Scientist: The target is the quinol monooxygenase YgiN from Bacteroidota: MKAVKVTYTVAREFAEKNNQNIQAFLEEVKAIGDHGMRYHVFLAEDGKTFTHLSIYNNDASQKRFLALKTFLTFQQQRDENLESEPRIEALNLLHTSHAVFN

The starting nanobody, numbered sequentially like the target, is: QVQLQESGGGLVQAGGSLRLSCAASGRTFVNYAMGWFRQAPGKEREFVAAVKRSDGSTYYADSVKGRFTISRDNAKNTVFLQMNSLKPEDTAVYYCAGIREFPPDIPPEAVNYWGKGTQVTVSS

The two are predicted to dock like this:
């Protein structure tokens, strides 16, 4: 089980497009069915700082996600519209209130 | 616009050495994992080596371990591949790769930025 946190800020005029691109790749993930992922995206009160929190049950689930065309499109367009470089943190899951996976 | 430019390819006899360089422009890659892939004629592009951003850890395909060494110079925005004890099987186009997300052995489809490629030919 692996967890990753990514935080970044985009230009304000790109924030809505960034949200749409995130919706698109999450729709592709949902279409997989049993995808082995828990993926949450948060928007800060400034309307332009995004935090992605992802949990993968194994390496294969993560590799499949990273190869999705919609995710790569999201990354490319985000990278063209950054105010600062993303901060990427690998995390260890210590405690949960509920089972993350069945 | 982001560009990765490889250099240092060429023709070399088996047992020889080459050093590939990849210069990045258009953005800094200090926060990326950087790597090398290769593609022989008629084959799929395959992972060769990567170096992580966070702790500088290096990863190698089994076929090149002990012969190839990856390194990076973040101040010059450049990654290198030292290739020693070259074999005819190493003949391929070598591509520099920039990768935002881990794991380092991601499939080619998950690579964020590709270089143009440099030919390496190892003669018997």
């Amino acid at each position: 089980m692996k967890a990753v946190k990514v935080t970044y800020t985009v230009a304000r005029e790109f924030a809505e497009k960034n949200n749409q691109n995130i919706q698109a790749f999450l729709e592709e993930v949902k279409a997989i069915g049993d995808h082995g992922m828990r993926y949450h995206v948060f928007l800060a009160e400034d309307g332009k700082t995004f935090t992605h929190l992802s949990i993968y049950n194994n390496d294969a689930s993560q590799k499949r996600f990273l190869a999705l065309k919609t995710f790569l499109t999201f990354q490319q367009q985000r990278d063209e519209n950054l105010e600062s470089e993303p901060r990427i943190e690998a995390l260890n899951l210590l405690h949960t209130s509920h089972a993350v996976f069945n | 616009q982001v560009q990765l430019q490889e250099s240092g390819g060429g023709l070399v006899q088996a047992g020889g050495s080459l050093r590939l360089s990849c210069a990045a422009s258009g953005r800094t890659f200090v926060n990326y994992a950087m790597g090398w892939f290769r593609q022989a004629p008629g084959k799929e592009r395959e992972f060769v080596a990567a170096v992580k951003r966070s702790d500088g850890s290096t990863y190698y395909a089994d076929s090149v371990k002990g012969r190839f060494t990856i390194s990076r110079d973040n101040a010059k925005n450049t990654v290198f591949l030292q290739m020693n004890s070259l074999k005819p099987e190493d003949t391929a186009v070598y591509y520099c790769a920039g990768i935002r997300e881990f794991p380092p052995d991601i499939p080619p489809e998950a690579v964020n930025y590709w270089g143009k490629g440099t030919q390496v030919t190892v003669s018997s």

Every structure here, and every verdict on whether binding rises, falls or holds, is computed rather than measured.

Is the nanobody's N31->L variant predicted to bind more strongly? N31, in CDR1, only grazes the target's E85.

Colleague: No, it appears to bind more weakly, and no reliable complex emerges. So faint a contact does little to explain that. The starting design remains the incumbent.

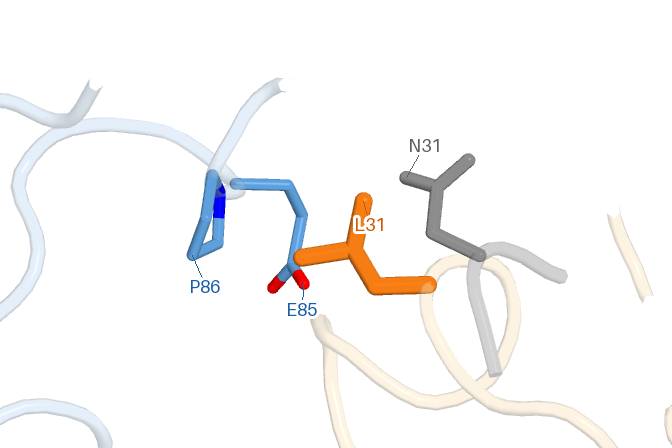
N31->L overlaid on the earlier pose near E85 and P86, with the old side chain gray, the new one orange and target residues blue. Each close-up shows one of several predicted models, with close polar atoms joined by dashes; only those that persist from model to model count as bonds in the text.

Scientist: Up, down or flat: predicted binding after R27->W, Y32->L and A110->D? In CDR1, R27 pairs with the target's E85 and hydrogen-bonds to its D79 backbone, while Y32 also bonds to D79. A110, in CDR3, rests on the target's L66.

Colleague: Sharply down, with no trustworthy pose. Removing polar partners from an acidic patch could hurt, as could putting a charge against leucine.

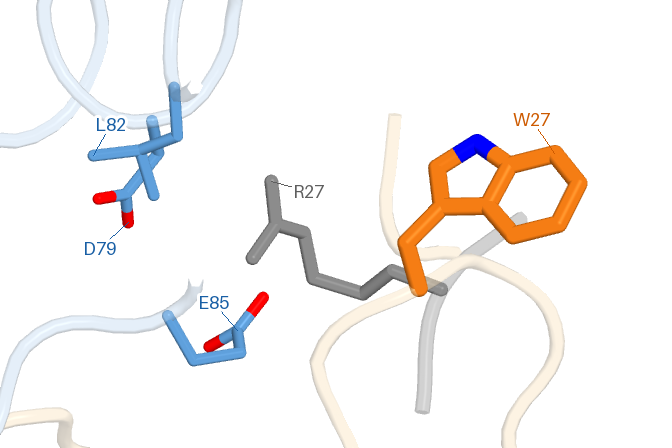
R27->W overlaid on the earlier pose near target D79, L82 and E85.

Scientist: Are V30->S, R100->S and P103->I likely to strengthen binding? V30 has no stable contact. In CDR3, R100 forms salt bridges with the target's D79 and E85 and touches P86, but lies near its positive R78. P103 rests on the target's K63 and L66.

Colleague: Yes, likely by a lot, and this becomes the incumbent. S30 hydrogen-bonds to E85, S100 bonds to D79, and I103 adds the target's Q62 to its contacts. The binder's R27 and F29 also reach the target's L82, though its D105 loses a salt bridge to K63. Relieved repulsion and broader packing may both contribute.

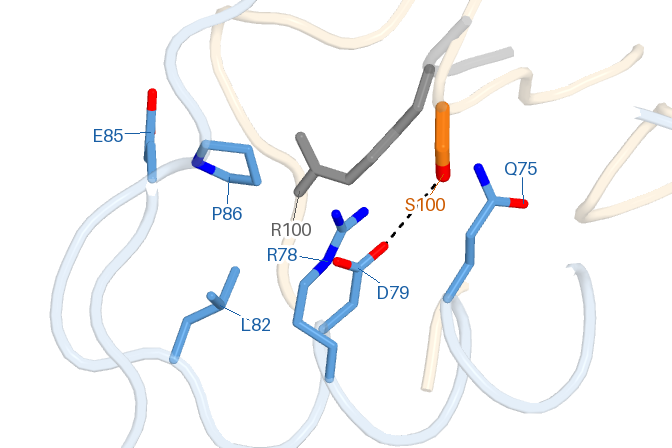
R100->S near target R78, D79, E85 and P86.

Scientist: Assess whether S30->M, Y32->F and N112->Y are likely to gain or lose affinity. S30 and Y32 hydrogen-bond to the target's E85 and D79, and N112, in CDR3, to its Q75.

Colleague: Likely a heavy loss, with no credible pose. Three hydrogen-bonding groups are removed or replaced together, so none can be singled out.

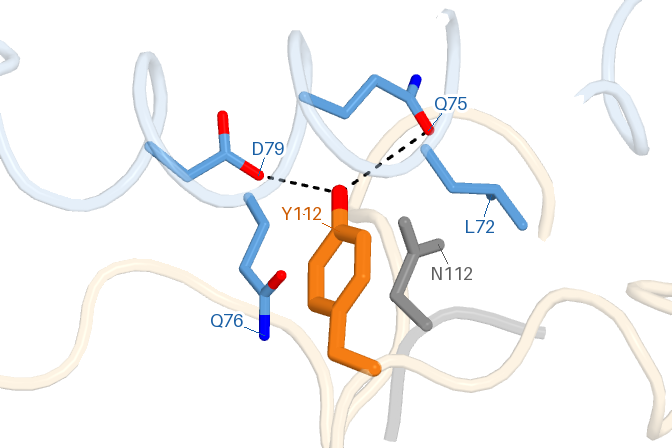
N112->Y near target L72, Q75, Q76 and D79.

Scientist: Is the variant with I103->M, P104->D and A110->W predicted to bind more strongly? I103 lies on the target's Q62, K63 and L66, P104 brushes K63, and A110 meets L66 and A67.

Colleague: No, it appears far weaker, and its placement is uncertain. Tryptophan may be too large against that helix, and losing proline may loosen CDR3.

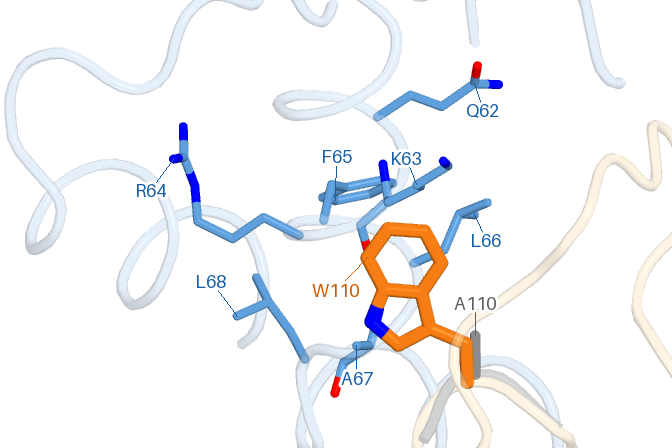
A110->W overlaid on the earlier pose near target K63, L66 and A67.

Scientist: Up, down or flat for F29->I alone? That CDR1 ring lies against the target's D79, L82 and E85.

Colleague: Flat in the prediction, so the incumbent stays. I29 makes no lasting contact, and the binder's R27 and S30 lose hydrogen bonds to L82 and E85. However, R53 in CDR2 gains a salt bridge to E85, which may compensate.

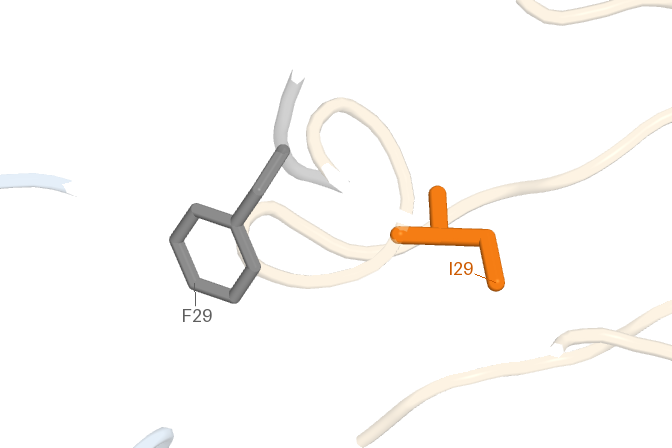
F29->I, with the old binder overlaid on the new pose and no target residue near enough to draw.

Scientist: Is F29->I likely to strengthen binding alongside S30->P and I103->F? S30 bonds to the target's E85 through backbone and side chain, and I103 covers its Q62, K63 and L66.

Colleague: No, it probably weakens it greatly. F103 touches the same residues, but I29 and P30 make no stable contact. The binder's N31 reaches E85, while its R27 releases L82. Since F29->I alone is neutral, suspicion falls on proline, which cannot donate hydrogen bonds, or the bulkier F103.

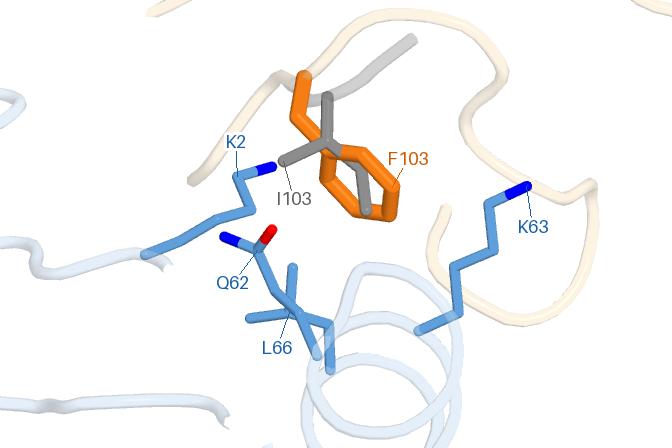
I103->F near target Q62, K63 and L66.

Scientist: Would F29->K, S100->Y and N112->D be expected to gain or lose affinity? F29 lies on the target's D79, L82 and E85, while S100 bonds to its D79 and N112 to its Q75.

Colleague: Likely to lose a great deal, with no dependable pose. Tyrosine may crowd the serine's site, and aspartate adds negative charge near an already acidic surface.

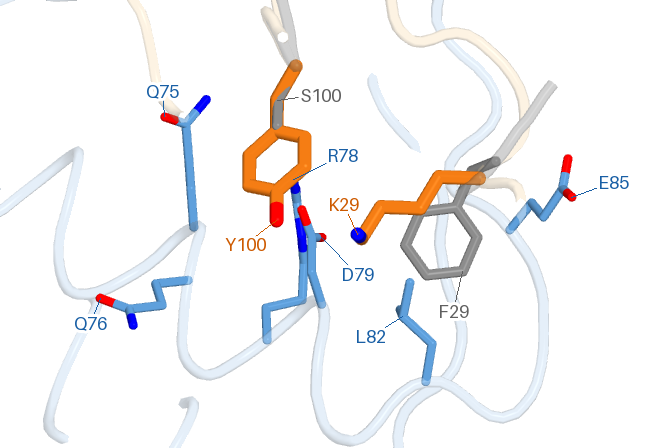
S100->Y and F29->K overlaid on the earlier pose near target D79, L82 and E85.

Scientist: Is the Y32->A variant predicted to bind more strongly? Y32 both presses against the target's D79 and hydrogen-bonds to it.

Colleague: Yes, it appears stronger and becomes the incumbent. A32 merely grazes the target's I88, but CDR1 rearranges its contacts. S30 gives up its E85 bonds to rest on D79, F29 trades D79 for the target's S84, and R27 touches its E80. Removing the ring may let the loop settle better.

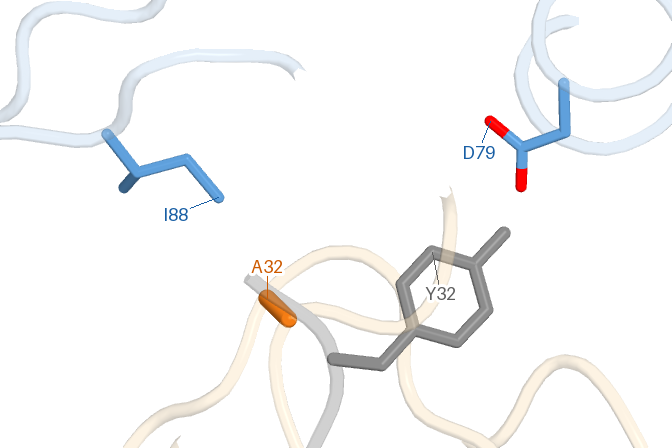
Y32->A near target D79 and I88.

Scientist: Up, down or flat after R53->Y, P107->D and Y113->Q? R53 now pairs with the target's E85. In CDR3, P107 rests on the target's K63, and Y113 bonds to its D79.

Colleague: Predicted far down, without a convincing pose. Losing a salt bridge, a rigid proline and the tyrosine's reach could each matter.

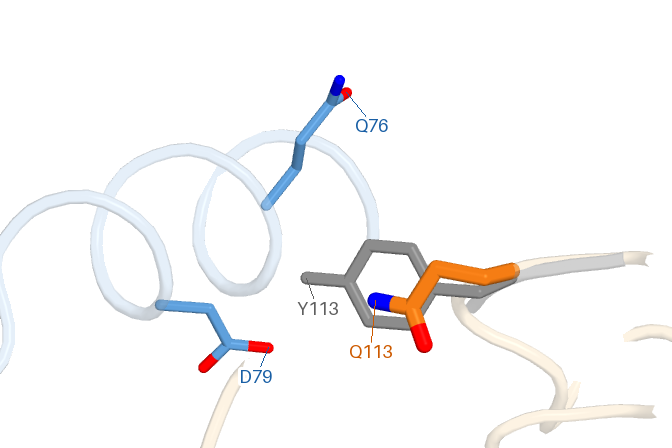
Y113->Q overlaid on the earlier pose near target Q76 and D79.

Scientist: Is A110->L likely to strengthen binding? The alanine sits against the target's L66.

Colleague: No, it probably weakens it severely. L110 touches both L66 and A67, but the binder's P107 comes off the target's K63. This lone mutation suggests that extra bulk here disturbs how CDR3 sits on the helix.

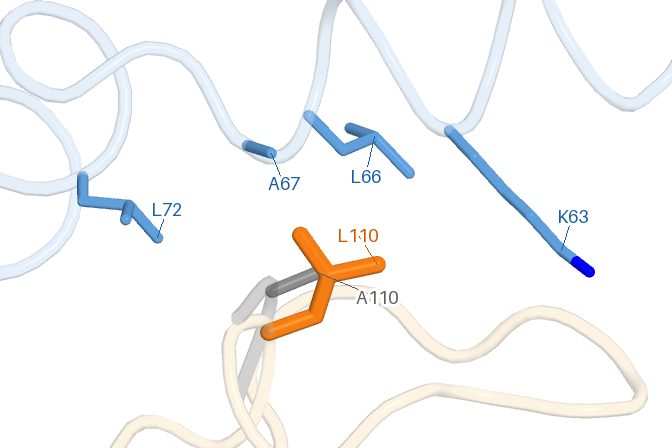
A110->L near target K63, L66, A67 and L72.

Scientist: Assess whether R27->K, N31->L and I106->L are likely to gain or lose affinity. R27 touches the target's E80 and bonds to its L82 backbone. Neither N31 nor CDR3's I106 has a stable contact.

Colleague: Likely to gain, making this the incumbent. K27 bonds to the backbones of both E80 and L82, L106 brushes the target's L66, and the binder's A110 gains A67. L31 still has no stable contact. Lysine's amine may suit those backbone carbonyls, though its contribution is not isolated. N31->L, unfavorable alone earlier, is carried along.

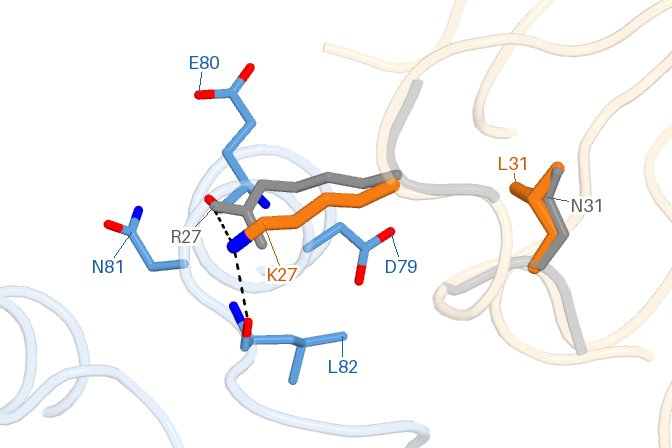
R27->K and N31->L near target D79, E80, N81 and L82.

Scientist: Is the variant with F29->Y, L106->Y and Y113->E predicted to bind more strongly? F29 lies on the target's L82, S84 and E85, and L106 skims its L66. Y113 leans on the target's Q76 and bonds to D79.

Colleague: No, it appears much weaker. Y29 keeps its packing and adds a bond to the L82 backbone, Y106 still skims L66, and the binder's D105 regains its K63 salt bridge. But E113 loses both contacts, plausibly repelled by D79, and that may outweigh the gains.

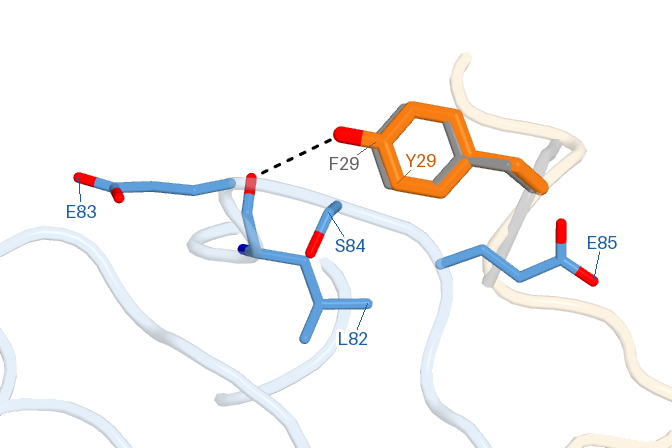
F29->Y near target L82, E83, S84 and E85.

Scientist: Up, down or flat for A110->I, N112->H and Y113->Q? A110 meets the target's L66 and A67, N112 bonds to its Q75 and Q76, and Y113 contacts Q76 and D79.

Colleague: Steeply down in the prediction, with no reliable pose. Isoleucine may crowd the helix as leucine seems to, while the other mutations may disrupt neighboring hydrogen bonds.

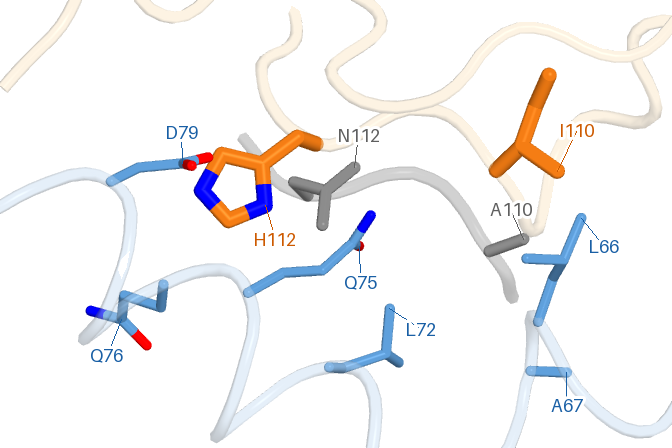
N112->H and A110->I near target L66, A67, Q75 and Q76.

Scientist: Are K27->M, P107->E and N112->Y likely to strengthen binding? K27 bonds to the target's E80 and L82 backbones, P107 rests on its K63, and N112 holds its Q75 and Q76.

Colleague: No, they probably weaken it greatly, and the pose is doubtful. Methionine lacks lysine's amine, glutamate lacks proline's rigidity, and tyrosine may not fit the asparagine's site.

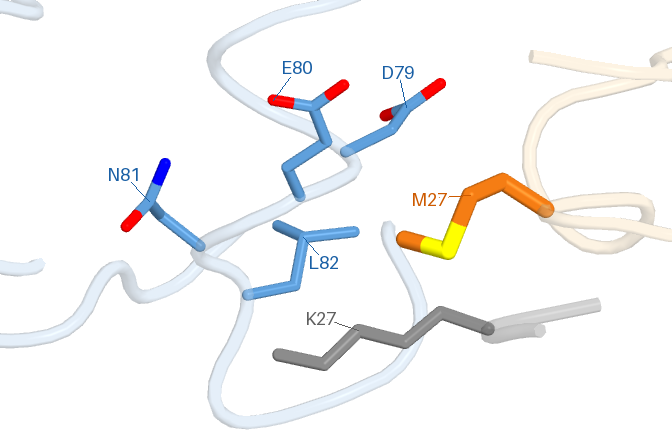
K27->M near target D79, E80, N81 and L82.

Scientist: Would F29->S, N112->A and Y113->E be expected to gain or lose affinity? F29 covers the target's L82, S84 and E85, while N112 and Y113 together engage its Q75, Q76 and D79.

Colleague: Likely to lose heavily, with no credible complex. Both rings and the asparagine's amide disappear, probably loosening CDR1 and CDR3 at once.

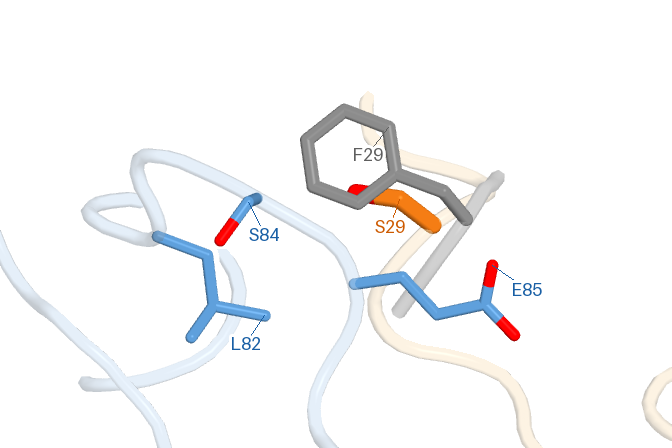
F29->S overlaid on the earlier pose near target L82, S84 and E85.

Scientist: Which design is best overall?

Colleague: The incumbent, carrying R27->K, V30->S, N31->L, Y32->A, R100->S, P103->I and I106->L. It has a confidently modelled interface and is predicted to bind far better than the start: QVQLQESGGGLVQAGGSLRLSCAASGKTFSLAAMGWFRQAPGKEREFVAAVKRSDGSTYYADSVKGRFTISRDNAKNTVFLQMNSLKPEDTAVYYCAGISEFIPDLPPEAVNYWGKGTQVTVSS

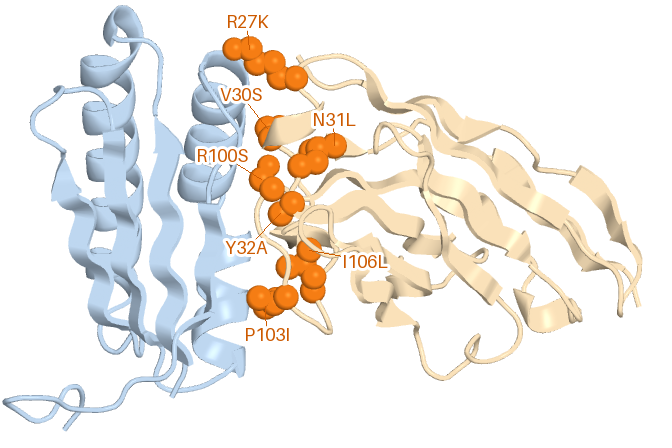
The final complex, with the target pale blue, the binder pale orange and side chains changed from the start as orange spheres.

Scientist: What does this target want from a binder?

Colleague: The predictions favor compact, nonpolar packing on its Q62, K63, L66 and A67, supplied by the binder's I103, P107 and a small A110. Around the target's Q75, Q76 and D79, they favor neutral hydrogen-bonding groups: the binder's S100, N112 and Y113. Positive side chains suit the adjoining stretch, with the binder's K27 at the target's E80 and L82 backbone and its R53 at E85. CDR1 does well with small residues at 30 and 32. Its F29 covers the target's loop, although isoleucine is tolerated in an earlier incumbent.

The predictions argue against bulk at binder position 110 and, less directly, against acids at 112 or 113. Every variant replacing N112 or Y113 fares badly, but always with other mutations present. The best isolated evidence concerns size: predicted binding improves when Y32 shrinks to alanine and falls sharply when A110 grows to leucine.